Researcher: The target is an HTH cro/C1-type domain-containing protein from Bacillota.

Target sequence: MDKEQLRIQVAEKIKLIRVEYGYTQSKMAEVLGLSKKTLVQIEKGRTIAGWTTVVAVCALFQDSEVLKGVLGDAPLEIAETIAHHQVERPVGKTLGGKVWWTTLKEKEGFLLQQNMISKHYRIIDDQFDRWFSTFEEGEAYKRFEELDK

Starting minibinder sequence: SYTMEELSKFVTENLNEKGKDIFFDLLDQMLEDNFDYFDPDDEEDQKRLRRLTKLMMKIAKVILKRDNQ

Predicted complex (target, then binder):
Amino acid sequence: MDKEQLRIQVAEKIKLIRVEYGYTQSKMAEVLGLSKKTLVQIEKGRTIAGWTTVVAVCALFQDSEVLKGVLGDAPLEIAETIAHHQVERPVGKTLGGKVWWTTLKEKEGFLLQQNMISKHYRIIDDQFDRWFSTFEEGEAYKRFEELDK
Amino acid sequence: SYTMEELSKFVTENLNEKGKDIFFDLLDQMLEDNFDYFDPDDEEDQKRLRRLTKLMMKIAKVILKRDNQ
Repeated sequence: MDKEQLRIQVAEKIKLIRVEYGYTQSKMAEVLGLSKKTLVQIEKGRTIAGWTTVVAVCALFQDSEVLKGVLGDAPLEIAETIAHHQVERPVGKTLGGKVWWTTLKEKEGFLLQQNMISKHYRIIDDQFDRWFSTFEEGEAYKRFEELDK
Repeated sequence: SYTMEELSKFVTENLNEKGKDIFFDLLDQMLEDNFDYFDPDDEEDQKRLRRLTKLMMKIAKVILKRDNQ
């Protein structure tokens, strides 16, 4: 199952998951961090829930029998696995846009990067695997200097 | 609602290494999914960032609760 398939299959079940938990639309919207209007549009099929909403459902409704019917007994583990295997490089924009990740330092096989939206740091290798992340600049630089490859 | 600074403080102070690993994998993916372009002066981009930050704070709290069990 890939990320798009996971998103669509879970999104289609959001109403059933809400009914299973006995939640109102207002309560479900609050739990998921959505406006009530957005949740109503999702449940009516007028908007397909985005990836962030789907991950929230997997994380917050892990014991749902409806969700388990889609993903098996460990829904968050499935979402984590799919998320971890789909590390993608940002697409650069030509209109003065951005690359979300700024490279701060590099050494053979590793990059130390900072995200320009959240300001958090990460270390990735040449296979695009993430080795370490933190919000703390000093910790990021220390871990980067400790790396040998 | 929560700011990115408040999210950063919560994650730094409360999550252990395993919890942080889970959190940052999700944060990276959610930032990529929600922002093809980010203009800090654009009101709609700021609204989407506030929504994402609120969701990520809820996720961080779930991770913390799960790790304390």

Modeller: Every structure and effect here comes from a computer prediction of the interface, with nothing measured in a lab.

Researcher: What happens when the binder takes D21G, D28A, L31F and R66M?

Modeller: Binder Asp21 forms a salt bridge and a backbone hydrogen bond with target Arg130. Asp28 rests against target Trp101, hydrogen-bonds to His120 and pairs with Arg122. Leu31 meets target Ile117, while Arg66 has no regular partner. Predicted binding is greatly reduced, and the binder cannot be placed reliably. Losing the aspartates is a plausible cause, though no change is isolated.

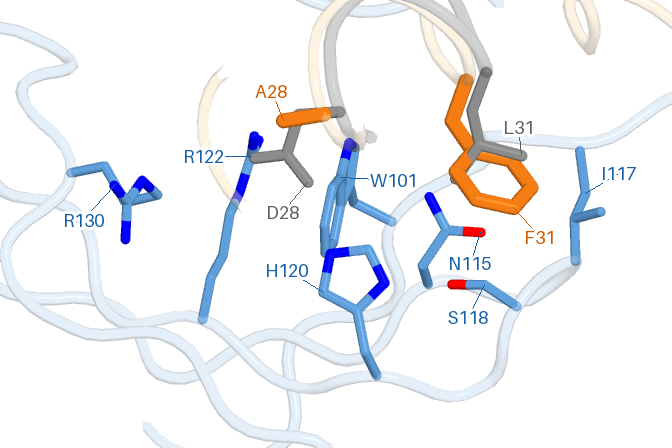
L31F and D28A laid onto the earlier pose near target Trp101, Ile117, His120 and Arg122, with old side chains gray, new ones orange and target residues blue. These views use one predicted model apiece and draw its polar contacts as dashes; the description keeps to bonds found in a majority of the models.

Researcher: What about M4R, F23L, D25T and Q29G?

Modeller: Binder Met4 lies against target Ser118 and Phe135, and Phe23 also meets that ring. Asp25 pairs with target Arg130; Gln29 has no lasting contact. The set is predicted to impair binding. Arg4 turns to target Lys119, Leu23 loses contact, Thr25 hydrogen-bonds to target Arg130, and Gly29 grazes target Gln5. Binder Leu7 now reaches target Phe135, but apparently cannot make up for the lost packing and salt bridge.

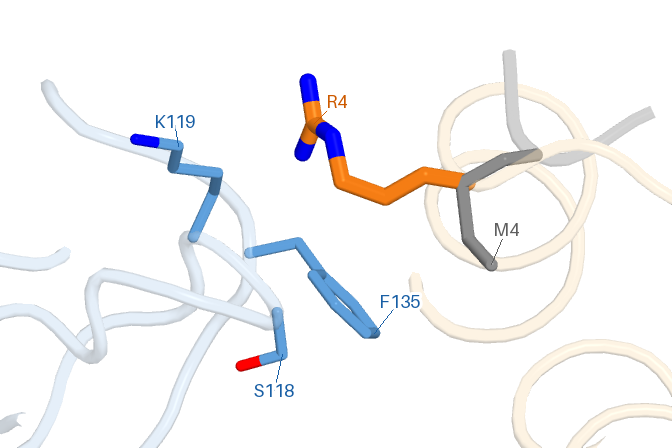
M4R with target Ser118, Lys119 and Phe135.

Researcher: And I22V, F24M, E32D and L52G?

Modeller: Phe24, in the binder's second helix, sits against target His120, Ser133, Thr134 and Phe135. Glu32 skims target Arg89, while Ile22 and Leu52 lack regular partners. This is a predicted loss. Met24 keeps the same neighbours, Val22 reaches target Leu71 and Gly72, and Asp32 bonds to target Trp101 and Arg122. Meanwhile binder Asp28 loses target Arg122, and Met4 leaves target Phe135. The new contacts may be poor substitutes for the old.

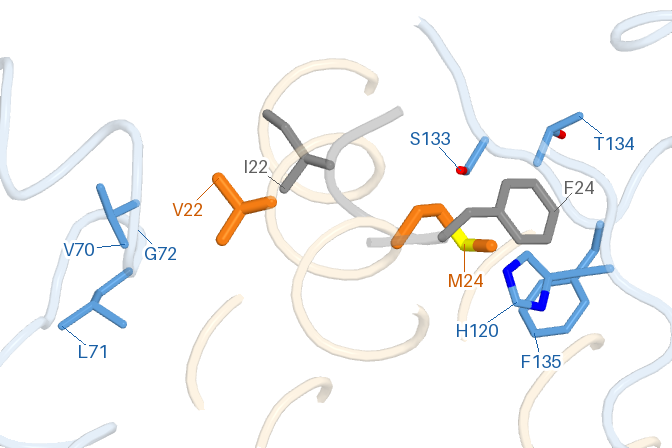
F24M and I22V with target Leu71, Gly72, His120 and Phe135.

Researcher: How do L26F and R66K fare?

Modeller: Neither binder Leu26 in the second helix nor Arg66 in the third holds a contact with the target. The pair is predicted to improve binding, and this design becomes the incumbent, the basis for subsequent changes. Neither new residue engages the target consistently, so the contacts do not explain the gain.

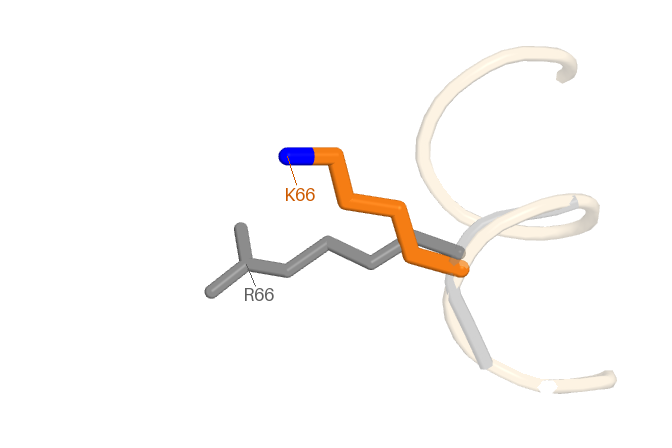
R66K, with the old binder laid onto the new pose and no target residue close enough to draw.

Researcher: What do M4N, D25Y, E32I and D36I do?

Modeller: Binder Met4 covers target Ser118 and Phe135, and Asp25 pairs with target Arg130. Glu32 is unengaged, and loop residue Asp36 brushes target Lys93, Leu95, Gly96 and Trp100. The predicted loss is large. The binder shifts, Ile32 finds no partner, and the other new residues make only faint contacts. Giving up both methionine packing and a salt bridge probably contributes.

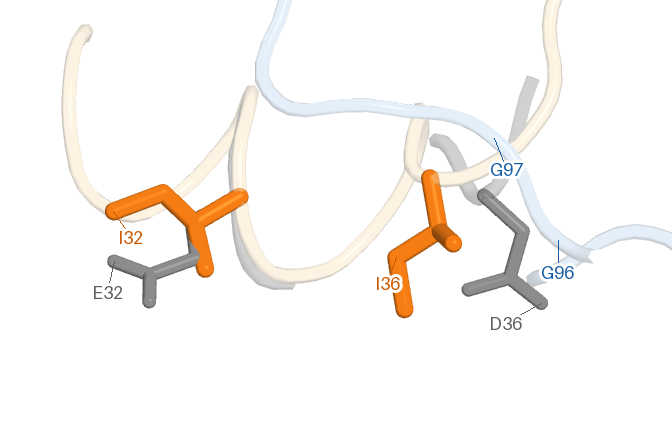
D36I and E32I with target Gly96 and Gly97, the old binder laid onto the new pose.

Researcher: And D21S with D33E?

Modeller: Binder Asp21 holds target Arg130, while Asp33 only grazes target Arg89. Predicted binding is reduced. The pose moves and Glu33 has no stable partner. Ser21 hydrogen-bonds to target Arg130 but cannot form a salt bridge, which suggests that charge matters there.

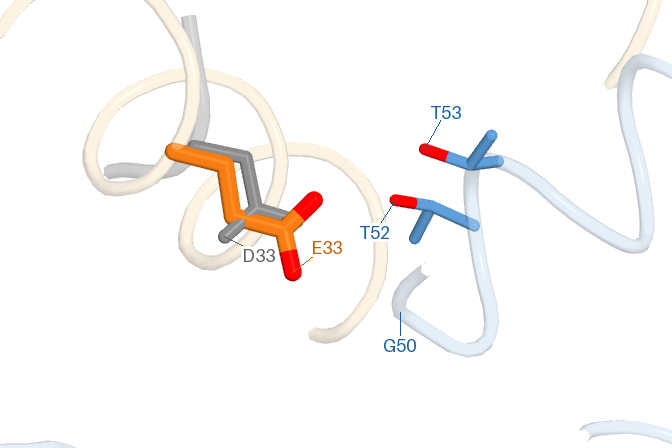
D33E with target Gly50, Thr52 and Thr53, the old binder overlaid on the new pose.

Researcher: What does D25S do alone?

Modeller: Binder Asp25 makes a salt bridge with target Arg130. The change is predicted to destabilize the complex. Ser25 hydrogen-bonds to the same arginine, but a neutral hydroxyl probably holds that positive side chain less well than a carboxylate does.

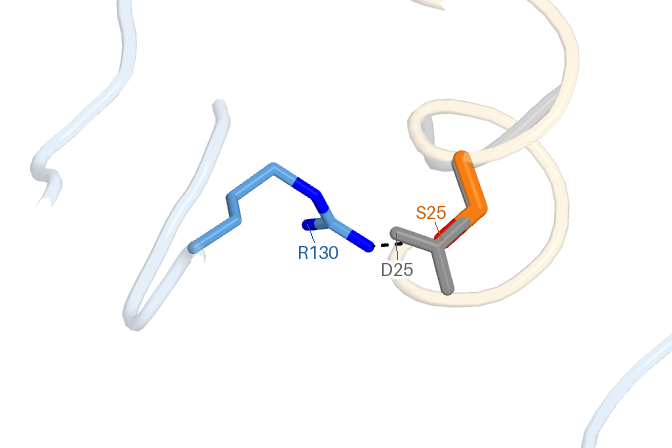
D25S with target Arg130, the old binder overlaid on the new pose.

Researcher: How about S8Y, D21E, F24N and R51L?

Modeller: Binder Ser8 and Phe24 both meet target Phe135, with Phe24 also covering target His120, Ser133 and Thr134. Asp21 pairs with target Arg130, and Arg51 has no regular partner. These changes are predicted to impair binding severely, and no dependable arrangement emerges. Replacing a central aromatic ring with a small polar amide is a likely contributor.

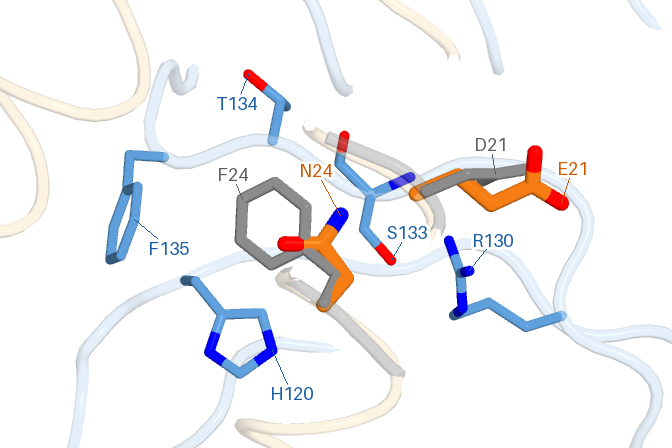
F24N and D21E laid onto the earlier pose, with target His120, Arg130, Ser133, Thr134 and Phe135.

Researcher: And F24L by itself?

Modeller: The binder's ring spans target His120, Ser133, Thr134 and Phe135. Leucine brings a predicted loss. It touches the same residues, but the pose shifts and binder Asp25 adds packing against target Arg130. Hydrophobicity alone seems insufficient: a broad, flat ring probably fits this surface better than a branched chain.

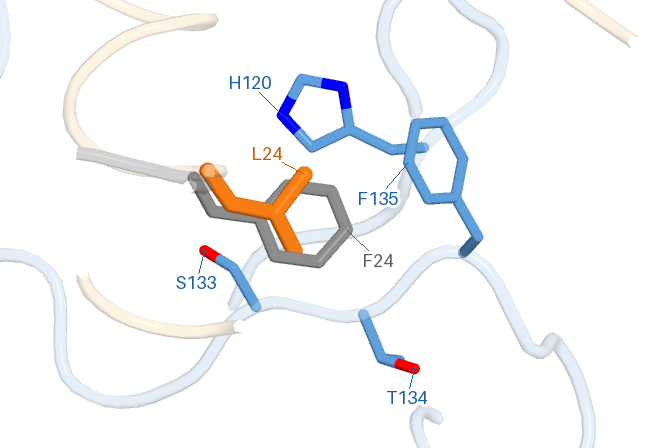
F24L with target His120, Ser133, Thr134 and Phe135, the old binder laid onto the new pose.

Researcher: What comes of F26L, N34R, D36S and D45F?

Modeller: Binder Phe26, Asn34 and Asp45 have no consistent contacts, and Asp36 only brushes the target around Gly96 and Trp100. The set is predicted to stabilize the complex and gives the new incumbent. In a shifted pose, Arg34 hydrogen-bonds to the backbone of target Leu32, Gly33 and Thr52, and to the Thr52 side chain. Phe45 meets target Ile117 as binder Leu49 recedes, while Leu26 and Ser36 make light contacts. Binder Gln29, Met30 and Leu31 gain target Trp51, Thr52 and Ser118, respectively. The wider interface probably helps, though no single change can take the credit.

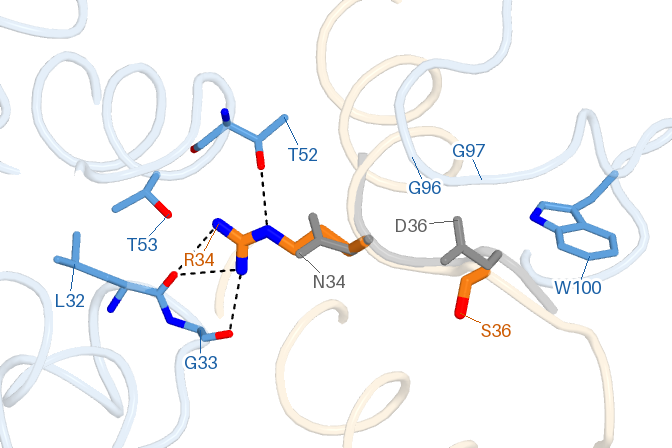
N34R and D36S with target Leu32, Gly33, Thr52 and Trp100, the old binder laid onto the new pose.

Researcher: What does M4E do?

Modeller: Met4, in the binder's first helix, rests on target Ser118 and Phe135. Predicted binding is sharply reduced. Glu4 merely skims target Ile117, and binder Arg34 loses its bond to the target Thr52 backbone, although Lys66 gains a salt bridge with target Glu80. A charged group is probably a poor replacement for methionine beside an aromatic ring.

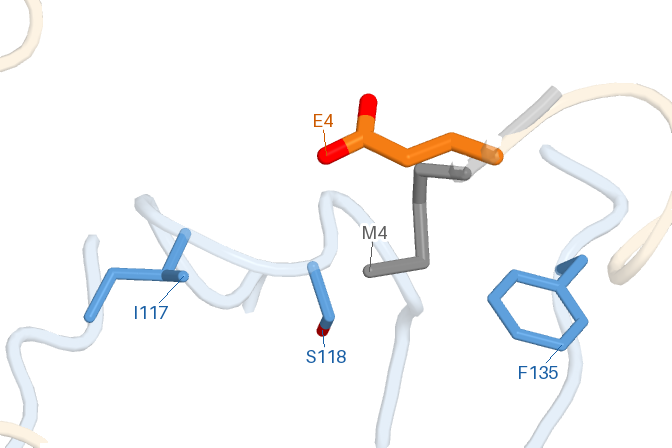
M4E with target Ile117, Ser118 and Phe135.

Researcher: And M4I, S36V, Y37I and I59W?

Modeller: Binder Met4 meets target Ser118 and Phe135, Ser36 and Tyr37 graze target Trp100, and Ile59 lies against target Ala59 and Leu60. The result is a large predicted loss. Ile4 keeps only target Ser118, the loop contacts stay faint, and Trp59 has no firm partner. The binder shifts, losing hydrogen bonds to target Trp51 and Thr52. Isoleucine may lack methionine's reach, and tryptophan may be too bulky.

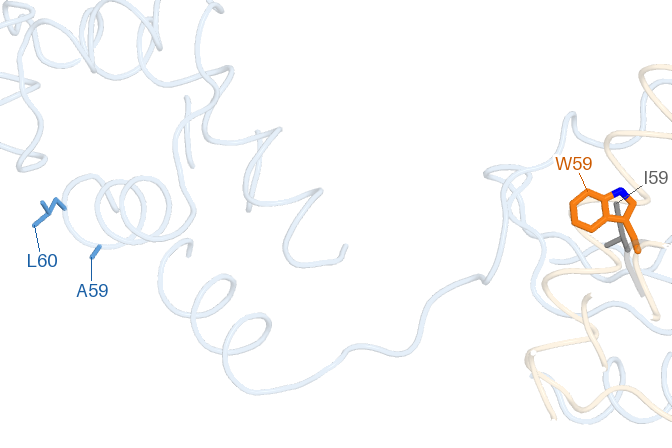
I59W with target Ala59 and Leu60.

Researcher: What about D33N with I59V?

Modeller: Binder Asp33 now touches and hydrogen-bonds to target Thr52, and Ile59 meets target Ala59 and Leu60. The pair is predicted to impair binding. The pose moves, taking Asn33 to target Gly69 and Val59 to target Leu16. Salt bridges form with target Glu65 and Arg122, but binder Asp25, Gln29 and Met30 lose their links to target Arg130, Trp51 and Thr52. Either replaced residue may help hold the earlier alignment.

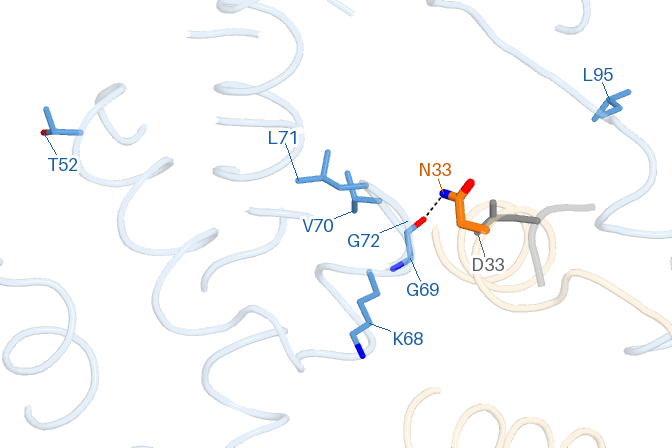
D33N with target Thr52, Lys68, Gly69 and Val70.

Researcher: How does L26E fare?

Modeller: Binder Leu26 lightly touches target Val55 and Leu76. Predicted binding is reduced. Glu26 finds no lasting partner, and the binder shifts, losing contacts with target Trp51 and Thr52. A carboxylate probably suits this nonpolar patch poorly.

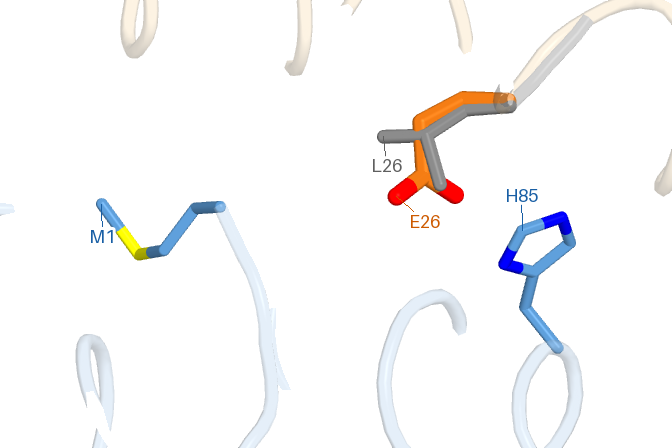
L26E with target Met1 and His85, the old binder overlaid on the new pose.

Researcher: And D33E alone?

Modeller: Binder Asp33 sits against target Thr52 and hydrogen-bonds to it. The change is a predicted gain and joins the incumbent. Glu33 keeps those interactions, meets target Gly50 and bonds to the backbone of target Trp51 and Thr52, while binder Arg34 gives up its Thr52 backbone bond. The extra methylene plausibly lets the carboxylate reach exposed amides at the start of a target helix. Its earlier appearance came with D21S and without Arg34, which may explain the different outcome.

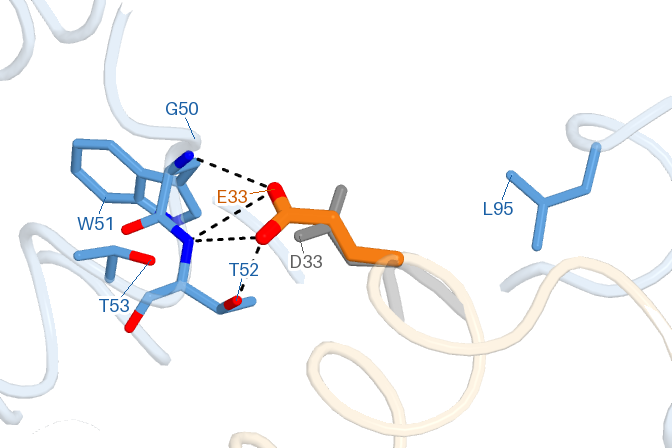
D33E with target Gly50, Trp51, Thr52 and Thr53.

Researcher: What happens with L26I, D28W, F38M and L49V?

Modeller: Binder Leu26 now rests on target Val55, and Asp28 engages target Trp101, His120 and Arg122. Phe38 covers target Trp100, Met116 and Ile117, which binder Leu49 also grazes. This round is predicted to destabilize the complex greatly, leaving the binder's placement uncertain. Bulky tryptophan cannot reproduce the aspartate's salt bridge, a likely cause, though losing the Phe38 ring may also matter.

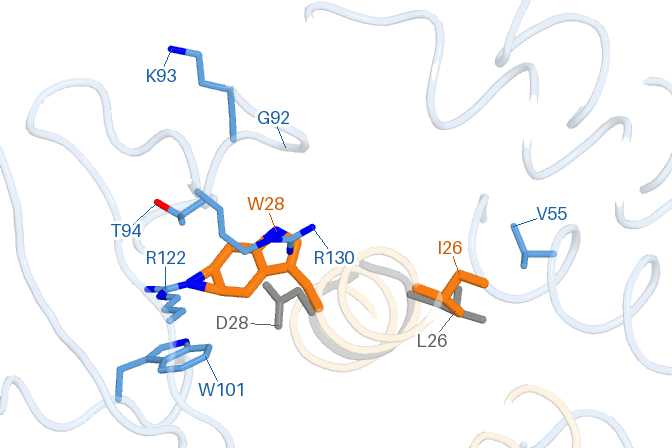
D28W and L26I with target Val55, Trp101, Arg122 and Arg130.

Researcher: And D21S with L26F?

Modeller: Binder Asp21 pairs with target Arg130, and Leu26 meets target Val55. Predicted binding is greatly reduced. Phe26 retains its neighbour, while Ser21 keeps hydrogen bonds but loses the salt bridge. Binder Glu17 approaches the like-charged target Glu139, and binder Glu33 and Leu55 lose target Gly50 and Leu32, respectively. Both rounds containing D21S point toward the missing charge, but neither isolates it.

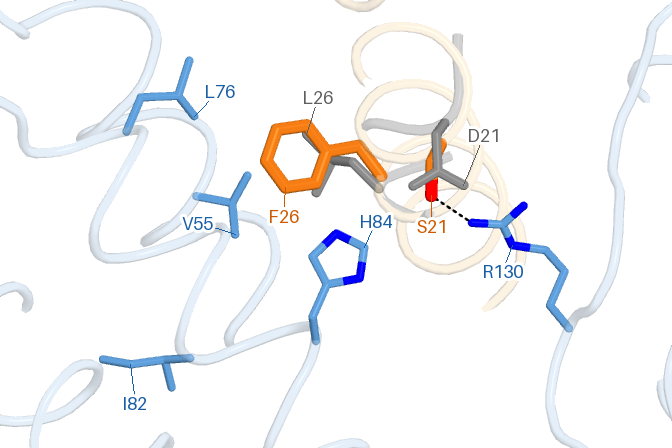
D21S and L26F with target Val55, Leu76 and Arg130.

Researcher: Which design is best overall?

Modeller: The incumbent carrying D33E, N34R, D36S, D45F and R66K, with position 26 back to leucine. Its predicted binding is greatly improved over the start, and its interface is modelled with confidence.

Final sequence: SYTMEELSKFVTENLNEKGKDIFFDLLDQMLEERFSYFDPDDEEFQKRLRRLTKLMMKIAKVILKKDNQ

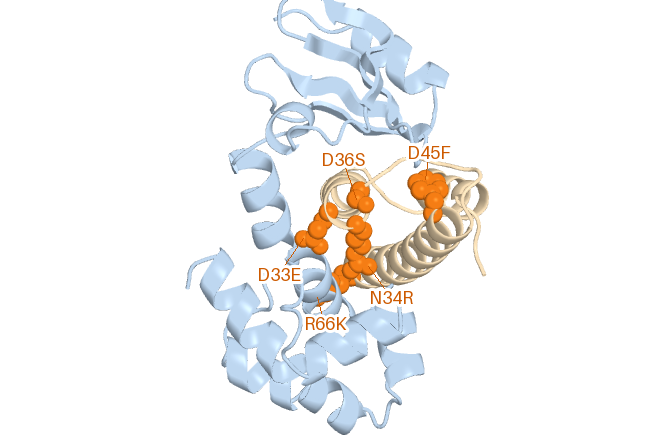
The whole final complex, with the target pale blue, the binder pale orange and side chains that differ from the start as orange spheres.

Researcher: What does this target want from a binder?

Modeller: The predictions favor nonpolar cover around target Phe135, especially a long, flexible methionine at binder position 4 and an aromatic ring at 24. They favor aspartates at binder positions 21, 25 and 28, facing target Arg130 and Arg122. Single changes support Met4, Phe24 and Asp25, whereas the case for Asp21 and Asp28 rests on combined changes.

Along the same binder helix, they favor leucine at 26 beside target Val55, and glutamate at 33 reaching the backbone of target Trp51 and Thr52. Binder Arg34 offers hydrogen bonds nearby, and Phe45 joins Phe38 around target Ile117, though their individual contributions are unresolved.

The predictions argue against neutralizing those aspartates, putting charge at binder position 4 or an acid at 26, and replacing the ring at 24, even with a side chain that touches the same target residues.